Side-chain requirements of a minibinder against an orphan protein

The target was an orphan protein, or possibly a single domain of one. Its binding site lay mainly on a set of β-strands, with a loop and a helical segment nearby. All structures and binding outcomes described here were computed, and none was measured experimentally.

The target sequence was: MRTKFFLLAVALCWVGSLAAHQLKSGVTTILFNERTGNIEIMHRFVLHDAEHAVGELFNKKQADIHTDEETRALFAAYVLEAFALQTADGQPLTLESVGYQVEGRDFWVYQEVAMPTALNGLRVKQKALQELWTEQQNLVNIERDDQVQSLQFNAQDDWLSVSF

The 65-residue starting minibinder was: MEIVEFRDEDLSATFYFIFEDDGTVDVIVIDDDDGDITLGHFNAGIPPPDVFFRTLFFYRRLKNK

The two are predicted to dock like this:
């Protein structure tokens, strides 16, 4: 069932990705994975935007996301700092960094955390790239129990919430 | 440093796992059909079986649109 959701979401993102490669956008999926017992977080950003951001944020004159491991590591670390999760009552979730990947024209960043025993909502902050580009739109899709809830962050947003 | 090569014929791709002494893992995937190279990185603390499983699971998802 979750594989069918991912295939459908990938197909929808495929159509949107043709347009989104021209737009300032990012997509984060937060998956409650009962098989692993983890909340799994997958961030996707436009690769060219990631490269440009490293140049600007870190004053790196020759940022080359394909050939320079430092450039990739800097962007991934930046994403980790820009994203946060809390419980509904404001307790921080300590996210573990899994890794990152350049694939096609996308930059992926992966995090996870063990699922709390009782979780009746999430507070989400996703600010990546918004200090550089006020038009940056960050979509967060939260997948739990075969349901999807979405939060869309513009530059004025800080914390947004969902209830379960 | 240890390098493990894995070939998946269903994906027509070869995976190189480079296990560094600091516990990080770099992954290089070479696809037979288009020559594109995927560059992945796992932070330290991920057990090698999980590195292997996560890499193959994600790559299959990306290819099976």
């Amino acid at each position: 069932m979750r594989t069918k959701f991912f295939l459908l979401a990938v197909a929808l993102c495929w159509v949107g990705s043709l347009a989104a490669h021209q737009l300032k956008s990012g997509v984060t999926t937060i998956l409650f994975n009962e098989r692993t017992g983890n909340i799994e977080i997958m961030h996707r950003f436009v690769l060219h935007d990631a490269e440009h951001a490293v140049g600007e944020l870190f004053n790196k004159k020759q940022a080359d996301i394909h050939t320079d491991e430092e450039t990739r590591a800097l962007f991934a670390a930046y994403v980790l700092e820009a994203f946060a999760l809390q419980t509904a009552d404001g307790q921080p979730l300590t996210l573990e960094s899994v890794g990152y990947q350049v694939e096609g024209r996308d930059f992926w960043v992966y995090q996870e955390v063990a699922m709390p025993t009782a979780l009746n909502g999430l507070r989400v902050k996703q600010k990546a790239l918004q200090e550089l580009w006020t038009e940056q739109q960050n979509l967060v899709n939260i997948e739990r129990d075969d349901q999807v809830q979405s939060l869309q962050f513009n530059a004025q947003d800080d914390w947004l919430s969902v209830s379960f | 440093m240890e390098i493990v090569e894995f070939r998946d014929e269903d994906l027509s791709a070869t995976f190189y796992f480079i296990f560094e002494d600091d516990g990080t893992v770099d992954v290089i995937v070479i696809d037979d059909d288009d020559g594109d190279i995927t560059l992945g990185h796992f932070n330290a603390g991920i057990p090698p079986p999980d590195v292997f499983f996560r890499t193959l699971f994600f790559y299959r998802r990306l290819k099976n649109k």

The binder's fourth strand and the following loop paired with a target strand, with backbone hydrogen bonds joining binder Leu39, His41 and Asn43 to target Val102, Tyr100 and Val98, respectively. The binder's helix added side-chain contacts through Arg54, Phe58 and Leu62. Each mutant was made from, and compared with, the best design so far, termed the template. All mutations were in the binder.

Gly40→Phe in the fourth strand, combined with Phe58→Tyr in the helix, was predicted to impair binding severely. Gly40 had only grazed target Tyr100 and Gln101, while Phe58 had rested against target Tyr110. The mutant could not be placed reliably on the target, leaving the cause unresolved.

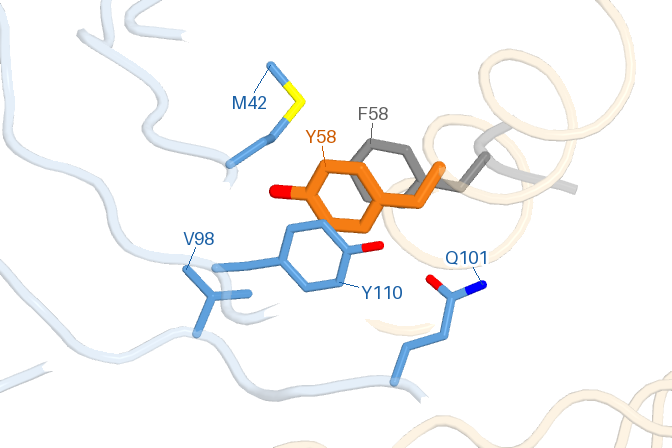
Phe58→Tyr is shown near target Met42, Val98, Gln101 and Tyr110, with the old side chain gray, the new one orange and target residues blue. In every panel, a dashed line is a polar contact in that particular model; the description keeps to bonds found in a majority of the models.

Gly40→Phe with the helix mutation Leu62→Gln was predicted to improve binding greatly. The new ring lay against target Gln101 and Tyr110. Whereas leucine had contacted target Glu103 and Trp108, glutamine stayed against Trp108 and hydrogen-bonded to Gln101 and Tyr110. Binder Thr38 also gained hydrogen bonds to target Gln101 and the Val102 backbone, and binder Ile46 met target Val98. Filling space and pairing polar groups may both have helped. This mutant became the template.

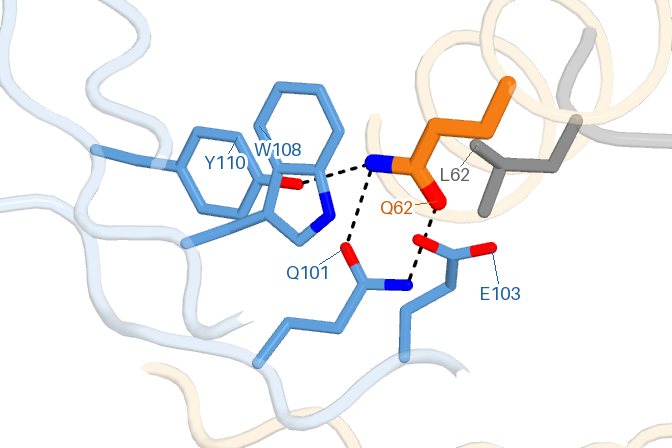
Leu62→Gln is shown with target Gln101, Glu103, Trp108 and Tyr110.

With His41→Thr and Phe42→Tyr, predicted binding was far weaker. These strand residues had covered target Tyr100 and Val98, respectively. A shorter side chain or an added hydroxyl might have disturbed that packing, but no dependable complex emerged to show it.

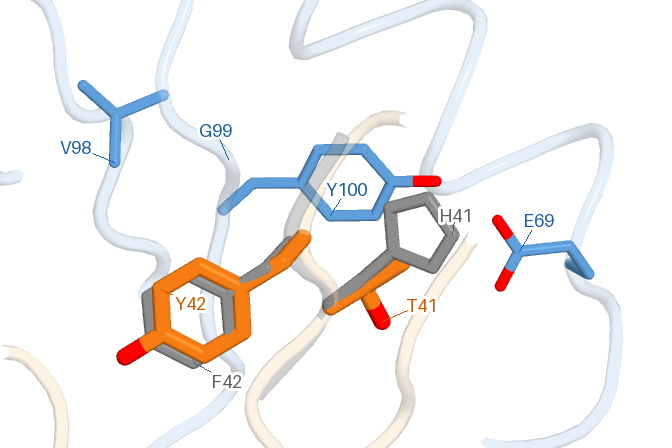
His41→Thr and Phe42→Tyr are shown with target Glu69, Val98, Gly99 and Tyr100.

The helix pair Arg54→Leu and Gln62→Asn was computed to be highly unfavorable. Leucine gave up the salt bridge to target Glu112 and scarcely reached target Val98. Asparagine preserved glutamine's contacts, although binder Thr38 lost its hydrogen bonds. The missing positive charge was a plausible cause, but was not tested alone.

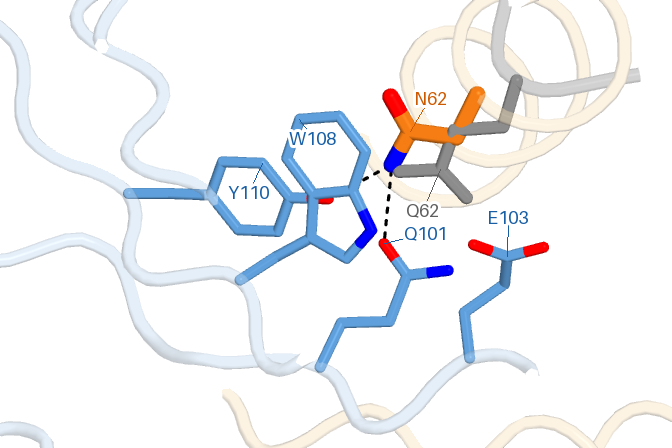
Gln62→Asn is shown with target Gln101, Glu103, Trp108 and Tyr110.

Leu39→His with Arg61→Ala gave much lower predicted affinity. In the template, Leu39 paired through its backbone with target Val102, while Arg61 in the helix lay on target Met42 and formed a salt bridge with target Glu143. Alanine would be too short to replace arginine, though the mutant's binding mode was too uncertain to apportion the loss.

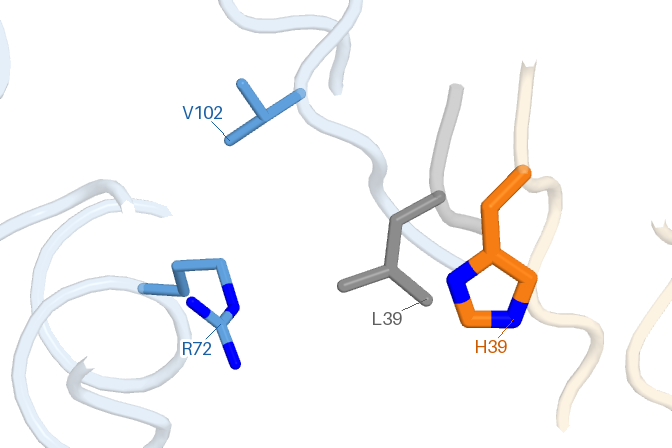
Leu39→His is shown with target Arg72 and Val102.

Phe53→Asp and Gln62→Arg, both in the helix, were predicted to impair binding greatly. Phe53 had made no persistent contact, so the likelier problem was replacing the hydrogen-bonded glutamine with a longer, charged residue. No reliable complex was available to confirm this.

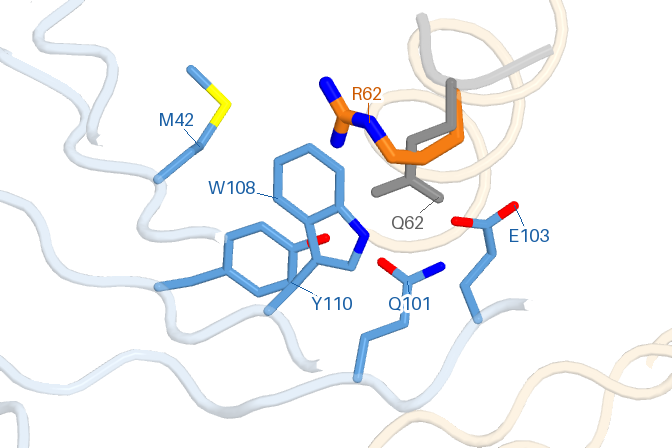
Gln62→Arg is shown with target Met42, Gln101, Glu103, Trp108 and Tyr110.

Arg54→Lys alone made predicted binding much stronger. Lysine kept the salt bridge to target Glu112 and added packing against target Val98, while binder Lys65 gained salt bridges to target Glu103 and Asp106. The slimmer side chain apparently fitted the nonpolar surface better while still delivering its charge. The mutation was carried forward.

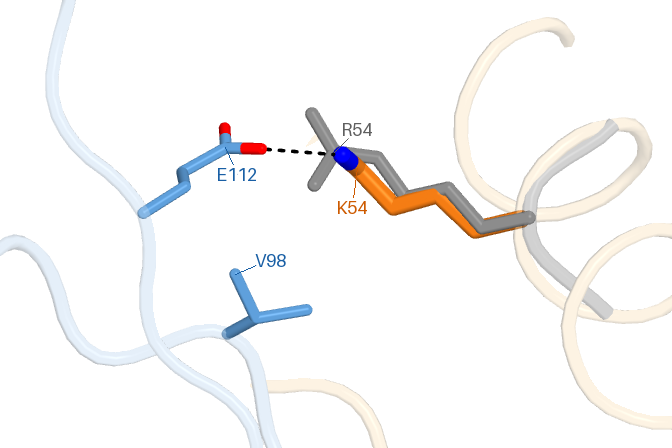
Arg54→Lys is shown with target Val98 and Glu112.

For Gln62→Val, predicted affinity was far lower. Valine touched target Glu103 and Trp108 but could not hydrogen-bond to Gln101 or Tyr110. Binder Phe40 also lost contact with target Tyr110, as did binder Phe57 with target Leu31, suggesting that glutamine helped seat the wider interface.

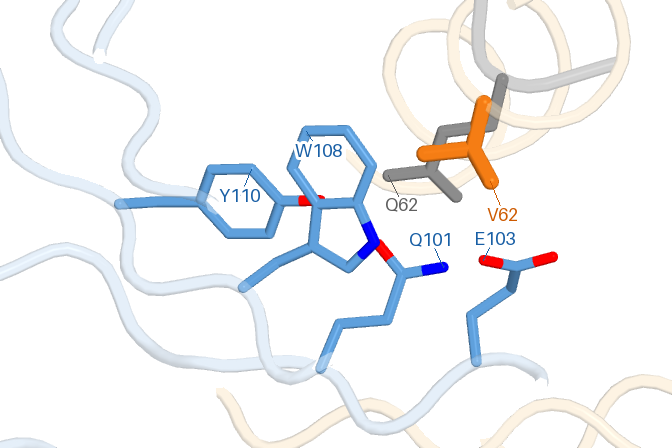
Gln62→Val is shown with target Gln101, Glu103, Trp108 and Tyr110.

Phe40→Met with Gln62→Phe was computed to be strongly unfavorable. Methionine retained contact with target Gln101 but not Tyr110, and Phe62 rested on target Glu103 and Trp108 without glutamine's hydrogen bonds. Nonpolar bulk seemed a poor substitute for the amide.

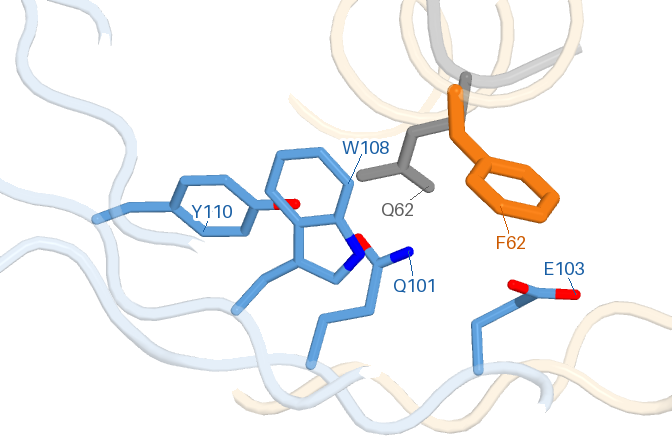
Gln62→Phe is shown with target Gln101, Glu103, Trp108 and Tyr110.

Phe40→Tyr and the loop mutation Asn43→Lys left predicted binding much weaker. Asn43 had hydrogen-bonded to the side chain and backbone of target Ser97, an arrangement that lysine would probably not reproduce. Tyrosine also brought a hydroxyl to a packed position. Without a trustworthy model, the effects could not be separated.

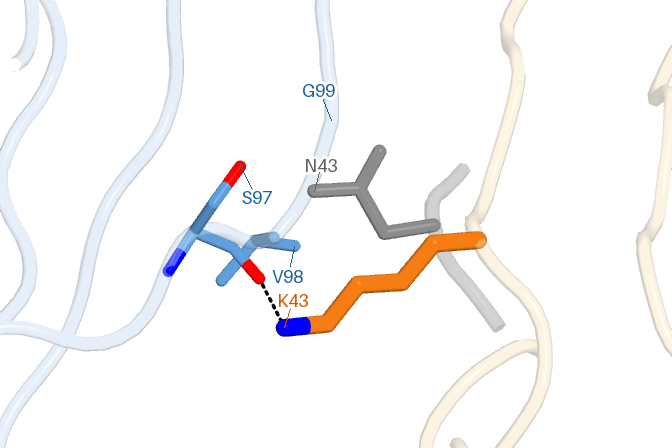
Asn43→Lys is shown with target Ser97, Val98 and Gly99.

Combining Phe40→Tyr with Gln62→Leu was predicted to impair binding sharply. Both original residues had engaged target Gln101 and Tyr110, and the mutant had no well-defined placement. The lost amide, crowding by the hydroxyl, or both could have been responsible.

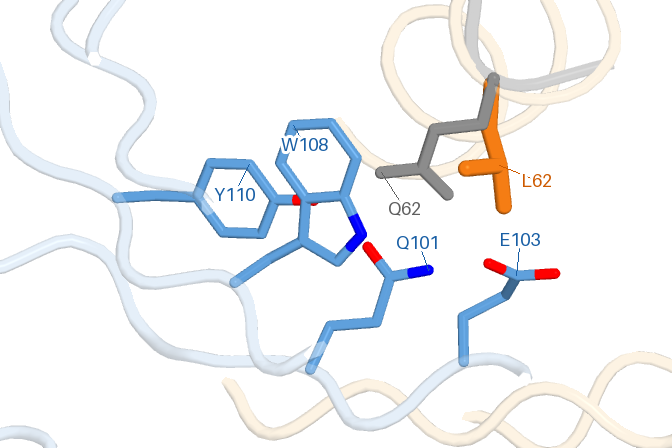
Gln62→Leu is shown with target Gln101, Glu103, Trp108 and Tyr110.

Leu39→Met left predicted affinity essentially unchanged. Methionine maintained backbone pairing with target Val102 and added packing against it, while the salt bridges of binder Lys65 disappeared. A mainly backbone role may explain why a similar side chain was tolerated. The template kept leucine.

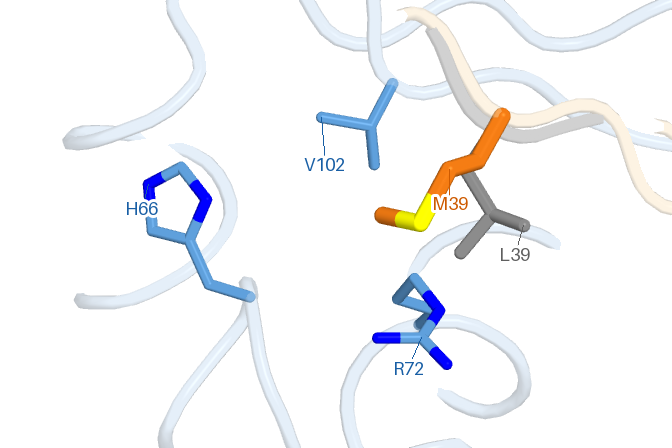
Leu39→Met is shown with target His66, Arg72 and Val102.

With Phe58→Thr and Gln62→Lys, predicted binding was far weaker. Phe58 had covered target Met42 and Tyr110, a surface probably too broad for threonine, and lysine cannot accept hydrogen bonds as glutamine does. The mutant's own contacts could not be established.

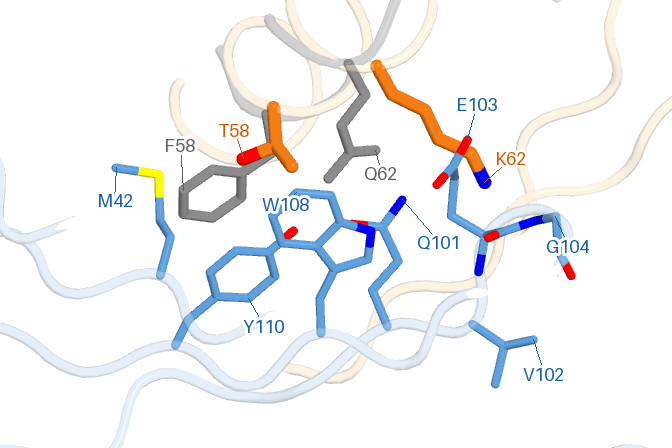
Gln62→Lys and Phe58→Thr are superimposed on the template's pose, near target Met42, Gln101, Glu103, Trp108 and Tyr110.

Arg61→Ser was computed to be unfavorable. Serine made no lasting contact where arginine had engaged target Met42 and Glu143, and binder Phe40 and Phe57 parted from target Tyr110 and Leu31, respectively. The position appeared to benefit from both reach and charge.

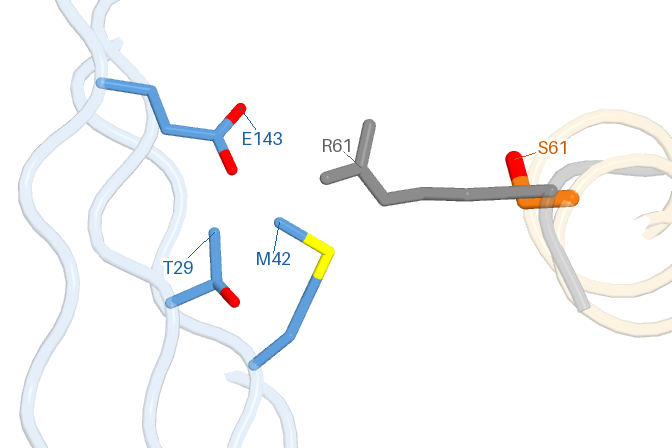
Arg61→Ser is shown with target Thr29, Met42 and Glu143.

Asp26→Thr in the third strand, together with Gln62→Leu, gave much lower predicted affinity. Asp26 had sat near the similarly charged target Glu69. Any relief of that repulsion may have been outweighed by the loss of glutamine's hydrogen bonds, although no credible complex was obtained.

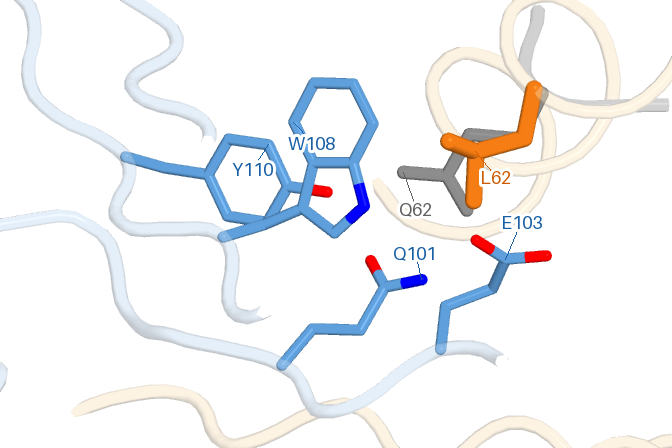
Gln62→Leu is shown among target Gln101, Glu103, Trp108 and Tyr110.

Phe40→Met with Arg61→Lys was predicted to impair binding severely. Methionine again failed to contact target Tyr110, which also lost its hydrogen bond to binder Gln62. Lysine stayed on target Met42 but formed no salt bridge with target Glu143. Conserving charge thus did not conserve the interaction in this double mutant.

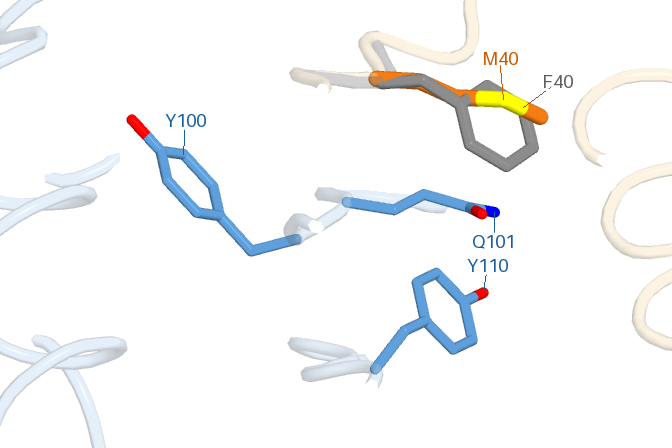
Phe40→Met is shown with target Tyr100, Gln101 and Tyr110.

Thr38→Val, in the fourth strand, was computed to be highly unfavorable. Valine kept threonine's contact with target Glu103 and added one with Gln101, so the contacts did not explain the result. Threonine had hydrogen-bonded to the target in an earlier template, hinting that its hydroxyl mattered.

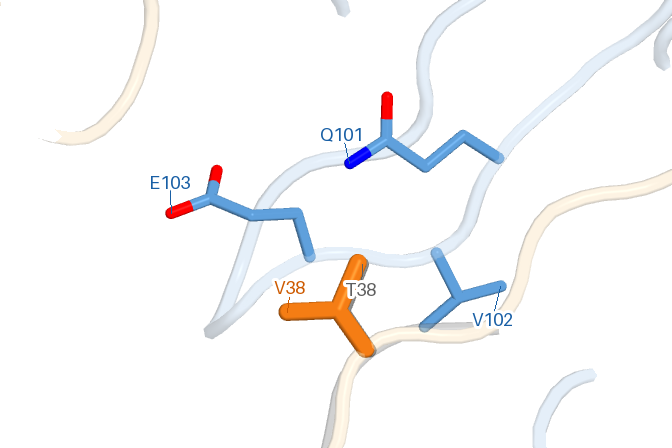
Thr38→Val is shown with target Gln101, Val102 and Glu103.

Phe53→Asp with Phe58→Tyr was predicted to improve binding. Aspartate gave a previously unengaged position a salt bridge to Arg35 in a target loop, and tyrosine preserved the packing on target Met42 and Tyr110. Binder Phe57 gained contact with target Glu40, while binder Lys65 lost its salt bridges. The new charge pair may have contributed, but neither mutation was isolated. Both were retained.

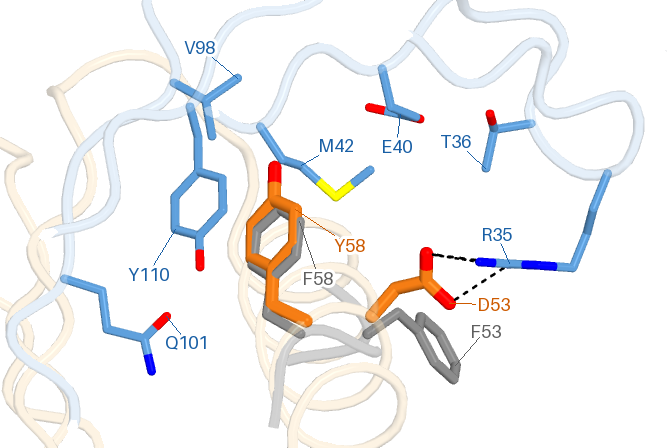
Phe58→Tyr and Phe53→Asp are shown with target Arg35, Glu40, Met42 and Tyr110, among others.

The best design therefore carried Gly40→Phe, Phe53→Asp, Arg54→Lys, Phe58→Tyr and Leu62→Gln, and its predicted binding was far stronger than that of the start. Phe40, Asp53 and Tyr58 had each also appeared in unfavorable double mutants, so a poor pair did not rule out its members in another context.

Its sequence was: MEIVEFRDEDLSATFYFIFEDDGTVDVIVIDDDDGDITLFHFNAGIPPPDVFDKTLFYYRRQKNK

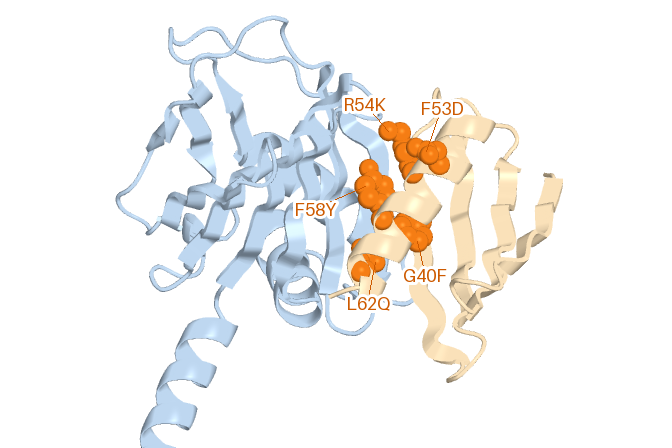
The final complex is shown with the target pale blue, the binder pale orange and side chains that differ from the start as orange spheres.

Overall, the predictions favored a binder that paired its backbone with target Val98, Tyr100 and Val102 through positions 43, 41 and 39. Along this segment they preferred threonine at 38 and phenylalanine at 40, accepted leucine or methionine at 39, and retained the packing of His41 and Phe42 and the hydrogen bonds of Asn43. In the helix they favored glutamine at 62 for target Gln101 and Tyr110, lysine at 54 for target Val98 and Glu112, and arginine at 61 for target Met42 and Glu143. An aromatic ring at 58 and, more tentatively, an acid at 53 facing target Arg35 completed the surface. The predictions argued against valine at 38 or 62 and serine at 61, and, on evidence from double mutants only, against other nonpolar or positively charged residues at 62, methionine or tyrosine at 40, and loss of the charge at 54.